The target is a bacteriophage tail tube protein: MSQVTGRAWIRVDGQELRTLPGATLDPGGVTRKAVTGGGKVHGFQEEDRAPELDCKIARTKDLDIKWLGGLTNATVMFEEDIGEKHLLREAFTMETKLSQDGSVDLKMSAISCDKV

The starting minibinder is: SNSYSRSEQIMRNMLKVVEKSLRQRDFANAKRILKNMKRFASRSSGNKPALKKLLKQAEKMLKKAEKAAQ

Predicted starting complex, target first:
Amino acid sequence: MSQVTGRAWIRVDGQELRTLPGATLDPGGVTRKAVTGGGKVHGFQEEDRAPELDCKIARTKDLDIKWLGGLTNATVMFEEDIGEKHLLREAFTMETKLSQDGSVDLKMSAISCDKV
Amino acid sequence: SNSYSRSEQIMRNMLKVVEKSLRQRDFANAKRILKNMKRFASRSSGNKPALKKLLKQAEKMLKKAEKAAQ
């Protein structure tokens, strides 16, 4: 499983938004699986995926949902529950959705995602 | 390059945003994402036919949507 659970901070246009706990990140990147035969390792298979973030943001009166849906160049620091940190660069919003509990569901991708 | 290289997947994500923006008649957002697609394609190492194809697809979708809105 390539997804991790944690919390994100989204920084754009001088603002910093902290997500609610329970955000999930697929950092993307290469997954290698050994190719075996006859009890020997012959090589590796690779899968390469784009980074994707799923998170929730608390709805406040100051939160502009249209602005959130239009983010195209955000910086996201994602911290796993276990303490590992990932930096997403040039993150952009793929989807915003208002949940029944009043929070905003946010899906983002990015051009890179690196461990810090 | 692989059929599903990381750069291609990132471009496909951007294309999805362009398509969604156009369905919502948000031409400003579609143009912002298209600009990012152009910048990303130009910065990617190597000349990638797959990246150019996705960019051309996004440009075609925007042009068609703008014409239909006239």
């Amino acid at each position: 499983m390539s997804q991790v659970t944690g919390r994100a901070w989204i920084r754009v246009d001088g603002q910093e938004l902290r997500t609610l706990p329970g955000a999930t990140l697929d950092p993307g990147g290469v997954t290698r699986k050994a190719v075996t035969g006859g009890g020997k390792v012959h090589g590796f298979q690779e899968e390469d995926r784009a980074p994707e973030l799923d998170c929730k943001i608390a709805r406040t009166k100051d939160l502009d949902i249209k602005w959130l849906g239009g983010l195209t160049n955000a910086t996201v620091m994602f911290e796993e529950d276990i303490g590992e940190k990932h930096l997403l660069r040039e993150a952009f919003t793929m989807e915003t959705k208002l949940s029944q509990d009043g929070s905003v569901d946010l899906k983002m991708s990015a051009i890179s995602c690196d461990k810090v | 390059s692989n059929s599903y290289s990381r750069s291609e997947q990132i471009m496909r994500n951007m294309l999805k945003v362009v398509e969604k923006s156009l369905r919502q008649r948000d031409f400003a957002n579609a143009k912002r994402i298209l600009k990012n697609m152009k910048r990303f394609a130009s910065r990617s190492s190597g000349n990638k036919p797959a990246l150019k194809k996705l960019l051309k697809q996004a440009e075609k979708m925007l042009k068609k949507a703008e014409k239909a809105a006239q």

Every structure and effect described here is computed, and none has been confirmed by experiment.

Introducing R6→E/I33→E is predicted to lower binding sharply, and no reliable complex forms. In the parent, R6 on the first helix hydrogen-bonds to the target's D48–R49 loop, while I33 on the second rests against target T72 and F92. Glutamate could be repelled by D48 or be costly to bury against F92, and either mutation may be responsible.

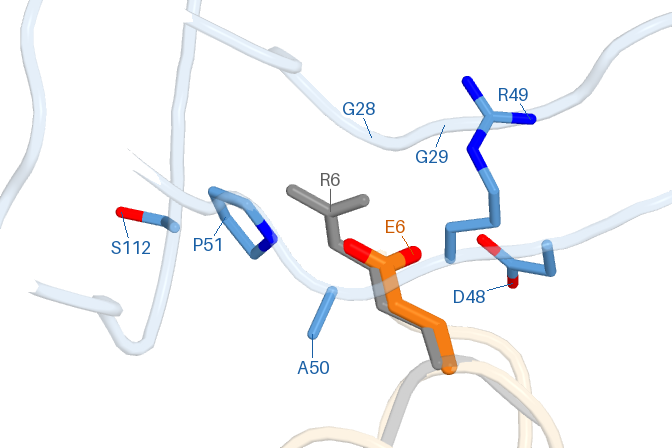
R6→E overlaid on the parent's pose near target D48, R49 and P51, with the old side chain gray, the new one orange and the target blue. Throughout, dashed lines are the polar contacts of just the one model drawn; the description keeps to bonds found in a majority of the models.

F40→H in the second helix favors predicted binding, and this design becomes the parent. Both rings lie against target I111. Histidine is smaller and more polar, which might suit a partly exposed position, but the unchanged contact does not explain the gain.

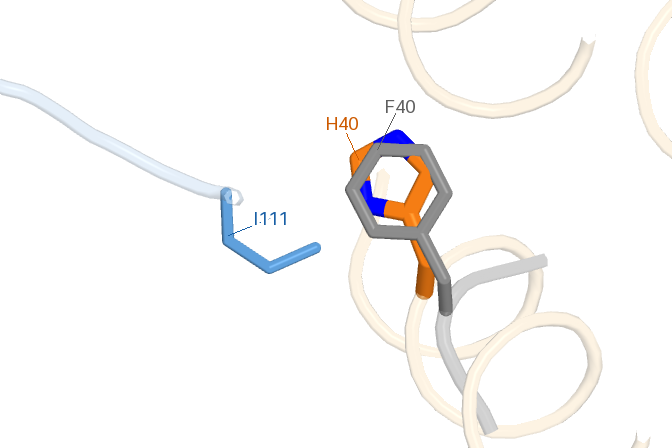
F40→H beside target I111.

In terms of modelled binding, M14→A is a large step backward, leaving no dependable pose. M14 reaches from the first helix to F92 and I111 on the target's strands. Alanine is probably too short to fill this hydrophobic space.

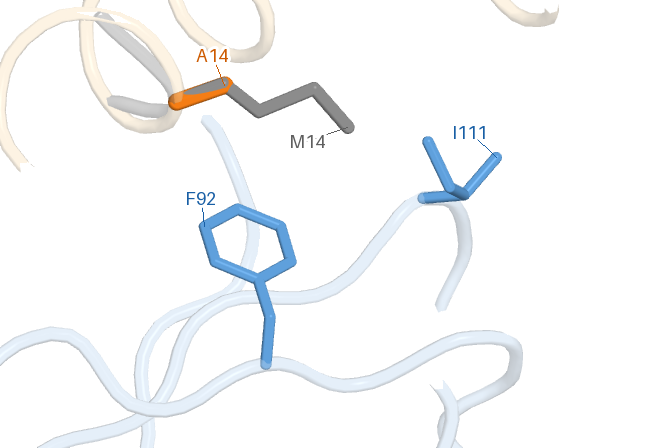
M14→A overlaid on the parent's pose, with target F92 and I111.

Introducing R32→E/R39→Y is expected to weaken binding greatly. Binder position 32 keeps its contact with target T72 despite the charge reversal, but Y39 only grazes target E90, with which R39 forms a salt bridge. Losing that charge pair is the likelier cause, though neither mutation is tested alone.

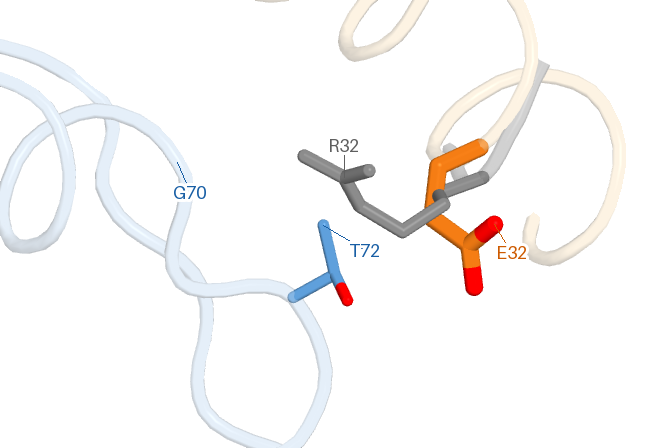
R32→E near target G70 and T72.

S5→K/R6→F at the start of the first helix disfavors predicted binding. K5 loses serine's faint touch on target D48. F6 spreads over target G28, G29 and the loop from D48 to P51, but gives up arginine's hydrogen bonds. Covering more surface does not by itself make a better design.

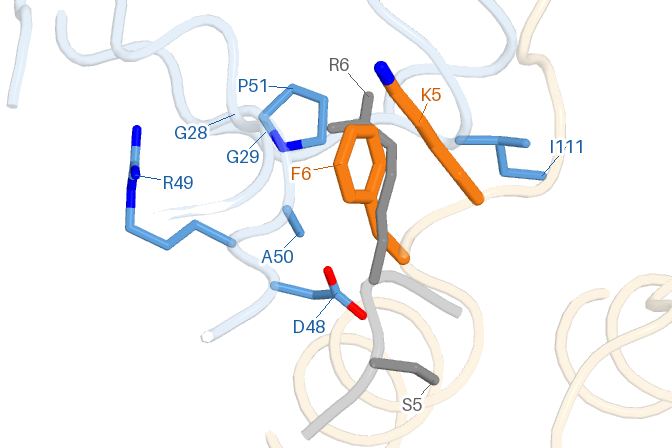
S5→K/R6→F by target G28, G29 and D48 through P51.

For predicted binding, I33→V/R43→K falls far behind the parent, although both mutations are conservative. V33 withdraws from target F92 and hardly reaches T72, while K43 fails to keep arginine's salt bridge with target E90. Binder K20 also loses its hydrogen bond to the target's M94 backbone. Lysine retains the charge, but may lack the reach and geometry needed here.

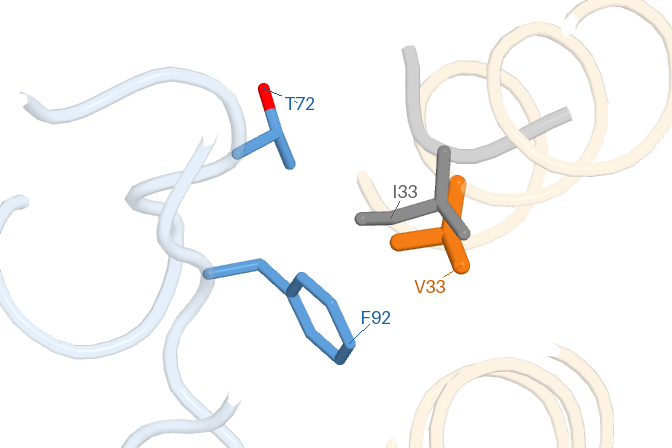
I33→V with target T72 and F92.

Introducing I10→Q should, by prediction, lower binding severely, and the model finds no convincing pose. I10 on the first helix sits against target A50 and I111. A polar amide probably sheds water there without finding hydrogen-bond partners in return.

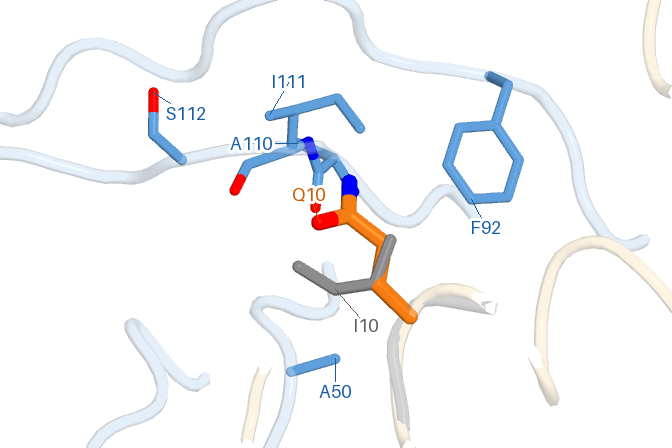
I10→Q overlaid on the parent's pose, near target A50, F92 and I111.

Y4→P/R6→A/K20→R/N36→L favors computed binding, and all four mutations pass into the new parent. L36 trades a hydrogen bond to the target's T72 backbone for hydrophobic contact with F92. R20 keeps the bond to the target's M94 backbone and adds contact with E95. P4 has no lasting contact and A6 only brushes the target's D48–R49 loop, so the hydrogen bonds of R6 are dispensable in this combination. The added packing plausibly helps, but no single mutation can be credited.

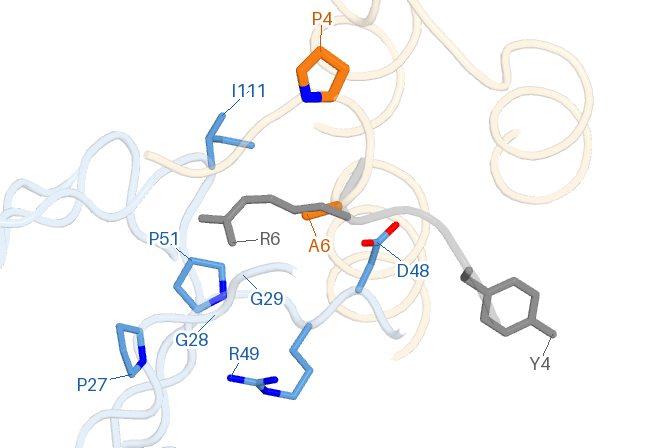
Y4→P/R6→A near target G29, D48, R49 and P51.

In terms of predicted binding, M14→I/I33→N is neither a gain nor a loss, so the parent stays. I14 preserves the hydrophobic contact with target F92, while N33 only skims T72 and F92. Binder S5 gains a hydrogen bond to target D48. This tolerance at position 33 suggests that R6→E and R43→K may have mattered more than their partner mutations earlier.

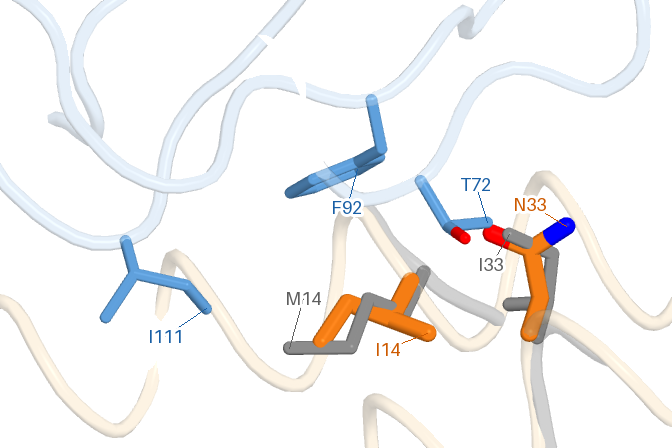
M14→I/I33→N with target T72, F92 and I111.

Introducing K16→S/N29→Y/L36→M/R43→F is predicted to reduce binding heavily, with no trustworthy complex. In the parent, K16 lightly touches target M94, N29 grazes G69 and G70, and L36 lies on F92. Phenylalanine cannot replace the salt bridge from R43 to target E90, and Y29 may crowd the target's glycines, but their effects cannot be separated.

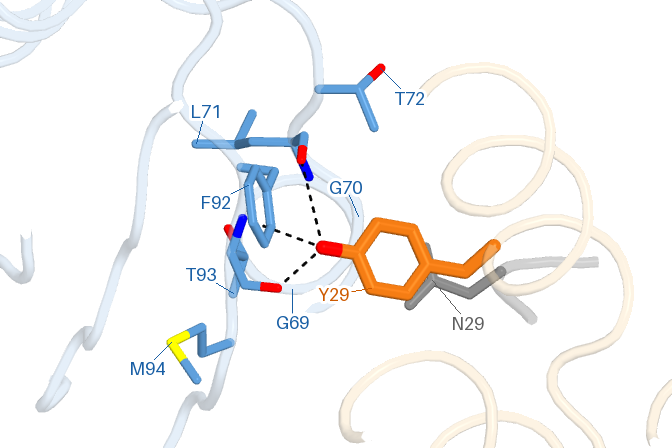
N29→Y near target G69, G70 and T72.

S1→H/N13→A/V17→F/R43→Y strongly disfavors modelled binding and leaves the pose uncertain. S1 has no stable contact to lose. Alanine, however, cannot make the hydrogen bonds from N13 to target E52 and S109, and phenylalanine may be too bulky where V17 meets target F92 and M94. The salt bridge from R43 is again removed.

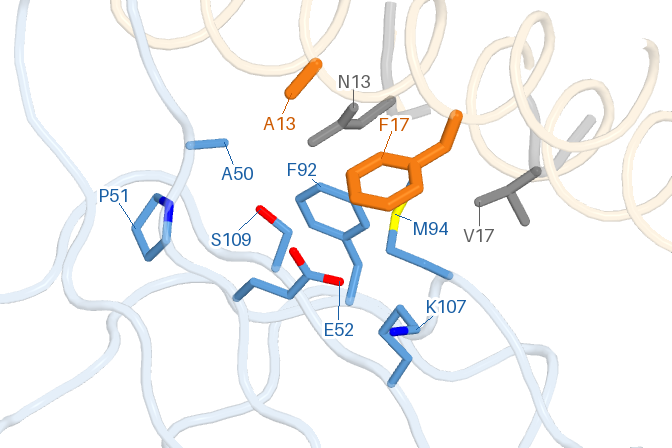
N13→A/V17→F among target E52, F92, M94 and S109.

For expected binding, S3→H is level with the parent and is not kept. Serine in the binder's N-terminal loop makes no lasting contact, and histidine merely brushes target E46, E47 and D48. Such glancing contacts from a probably flexible end seem to add little.

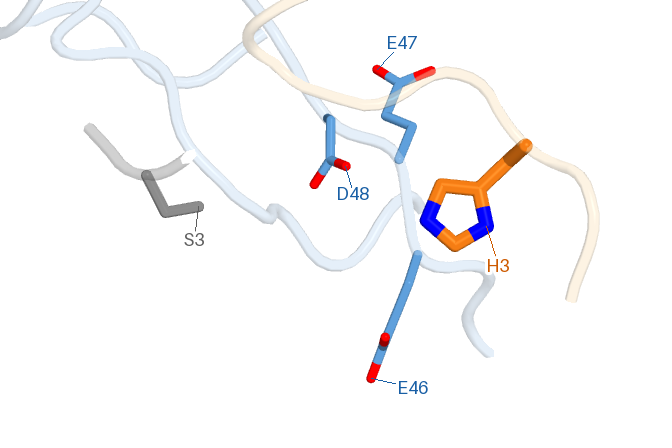
S3→H near target E46, E47 and D48, with the parent overlaid on the new pose.

Introducing A6→Y/R20→M leaves predicted binding intact, and the parent is retained. Y6 extends over target G29, R49, A50 and P51, while M20 still touches target E95 but loses the hydrogen bond to the M94 backbone. The changes may offset each other, or both may matter little.

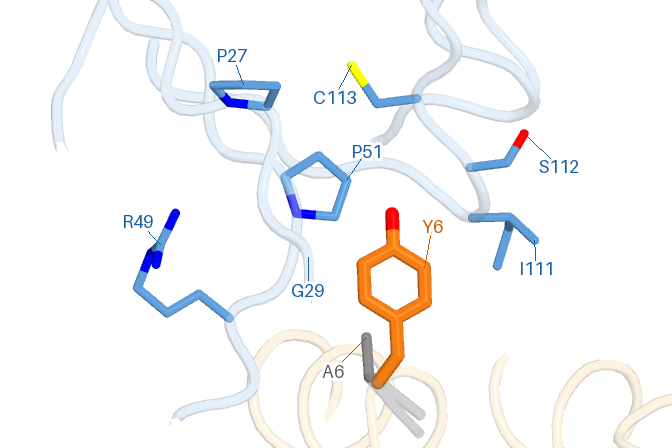
A6→Y by target G29, R49 and P51.

S5→A/K16→N/L36→E/R39→Y markedly disfavors computed binding, and no credible pose emerges. S5 and K16 have only light contacts, with target D48 and M94 respectively. The likelier trouble is in the second helix, where E36 replaces a leucine lying on target F92 and Y39 removes a salt bridge to E90. Together they make the binder more negative beside an acidic residue.

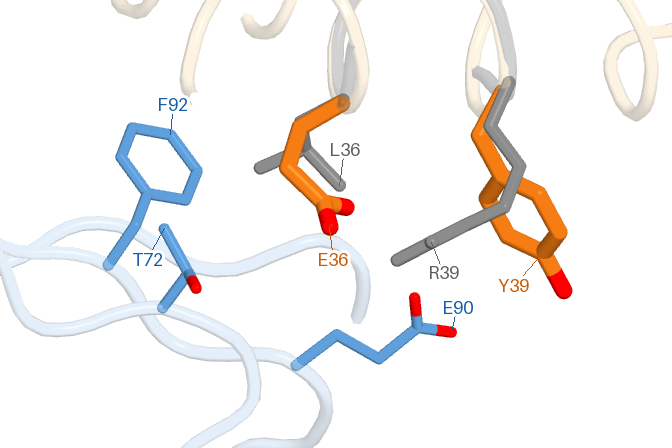
L36→E/R39→Y overlaid on the parent's pose, with target T72, E90 and F92.

In terms of predicted binding, I10→F/L36→K/H40→F/R43→K is a major setback, and the binder shifts on the target. F10 loses target P51 while reaching F92 and A110, and F40 moves from I111 to D48. K36 leaves F92 and pairs with target E90, as K43 loses that partner. Binder N13 also loses contact with target E52 and S109. The new contacts apparently cannot compensate for the disturbed fit.

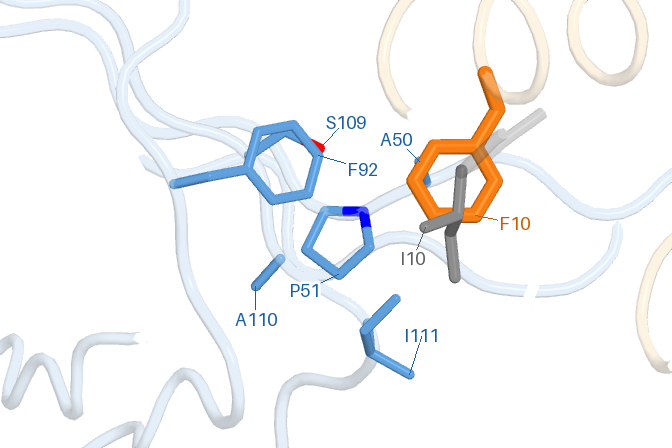
I10→F among target A50, P51, F92 and I111.

Introducing Q9→N/S21→L is predicted to raise binding, and this design becomes the parent. Q9 rests on target R49 and A50, whereas the shorter N9 hydrogen-bonds to the D48 backbone. L21 just reaches target G69, where serine had no steady contact. Binder R20 gains hydrogen bonds to the backbone of target G69 and T93, though N13 loses its bond to target E52 and R32 its bond to G70. A better fit to the target's backbone may explain the gain, which belongs to the pair.

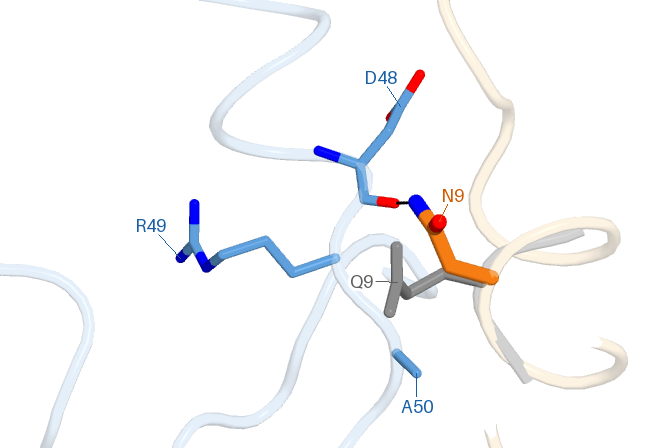
Q9→N beside target D48, R49 and A50.

I33→L in the second helix has a neutral influence on predicted binding and is not adopted. Leucine covers target T72 and F92 as isoleucine does, although neighboring binder L36 loses its contact with F92. Either hydrophobic shape appears to serve.

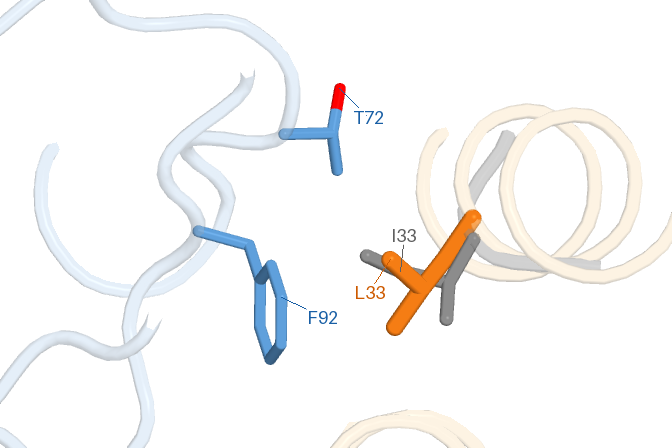
I33→L with target T72 and F92.

The best design carries Y4→P/R6→A/Q9→N/K20→R/S21→L/N36→L/F40→H. It has a confidently modelled interface and is predicted to bind far better than the starting minibinder: SNSPSASENIMRNMLKVVERLLRQRDFANAKRILKLMKRHASRSSGNKPALKKLLKQAEKMLKKAEKAAQ

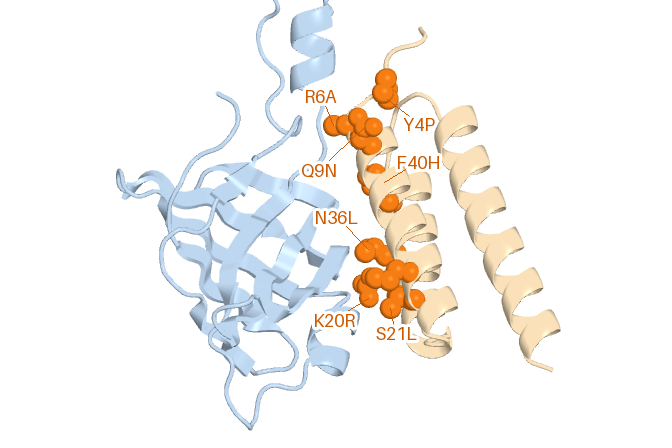
The final complex, with the target pale blue, the binder pale orange and side chains that differ from the start shown as orange spheres.

The predictions favor a binder that covers the target's A50, P51, F92, M94 and I111 with medium-sized hydrophobic side chains. The clearest needs are isoleucine at binder position 10 and methionine, or perhaps isoleucine, at 14. V17, I33 and L36 complete this patch, with position 33 fairly tolerant, and histidine is preferred to phenylalanine at 40.

Around the patch, the favored design places polar groups against specific partners. Binder N9 bonds to the target's D48 backbone, N13 to S109, and R20 to the backbone of G69, T93 and M94. R39 and R43 both pair with target E90, and every design replacing either fares far worse, though always alongside other mutations.

The predictions argue against a polar residue at binder position 10 or a tiny one at 14. Less directly, they caution against charges at 36, glutamate at 6 or 33, and lysine in place of R43. Extra ring contacts at positions 3 and 6 bring no predicted gain in the designs tried.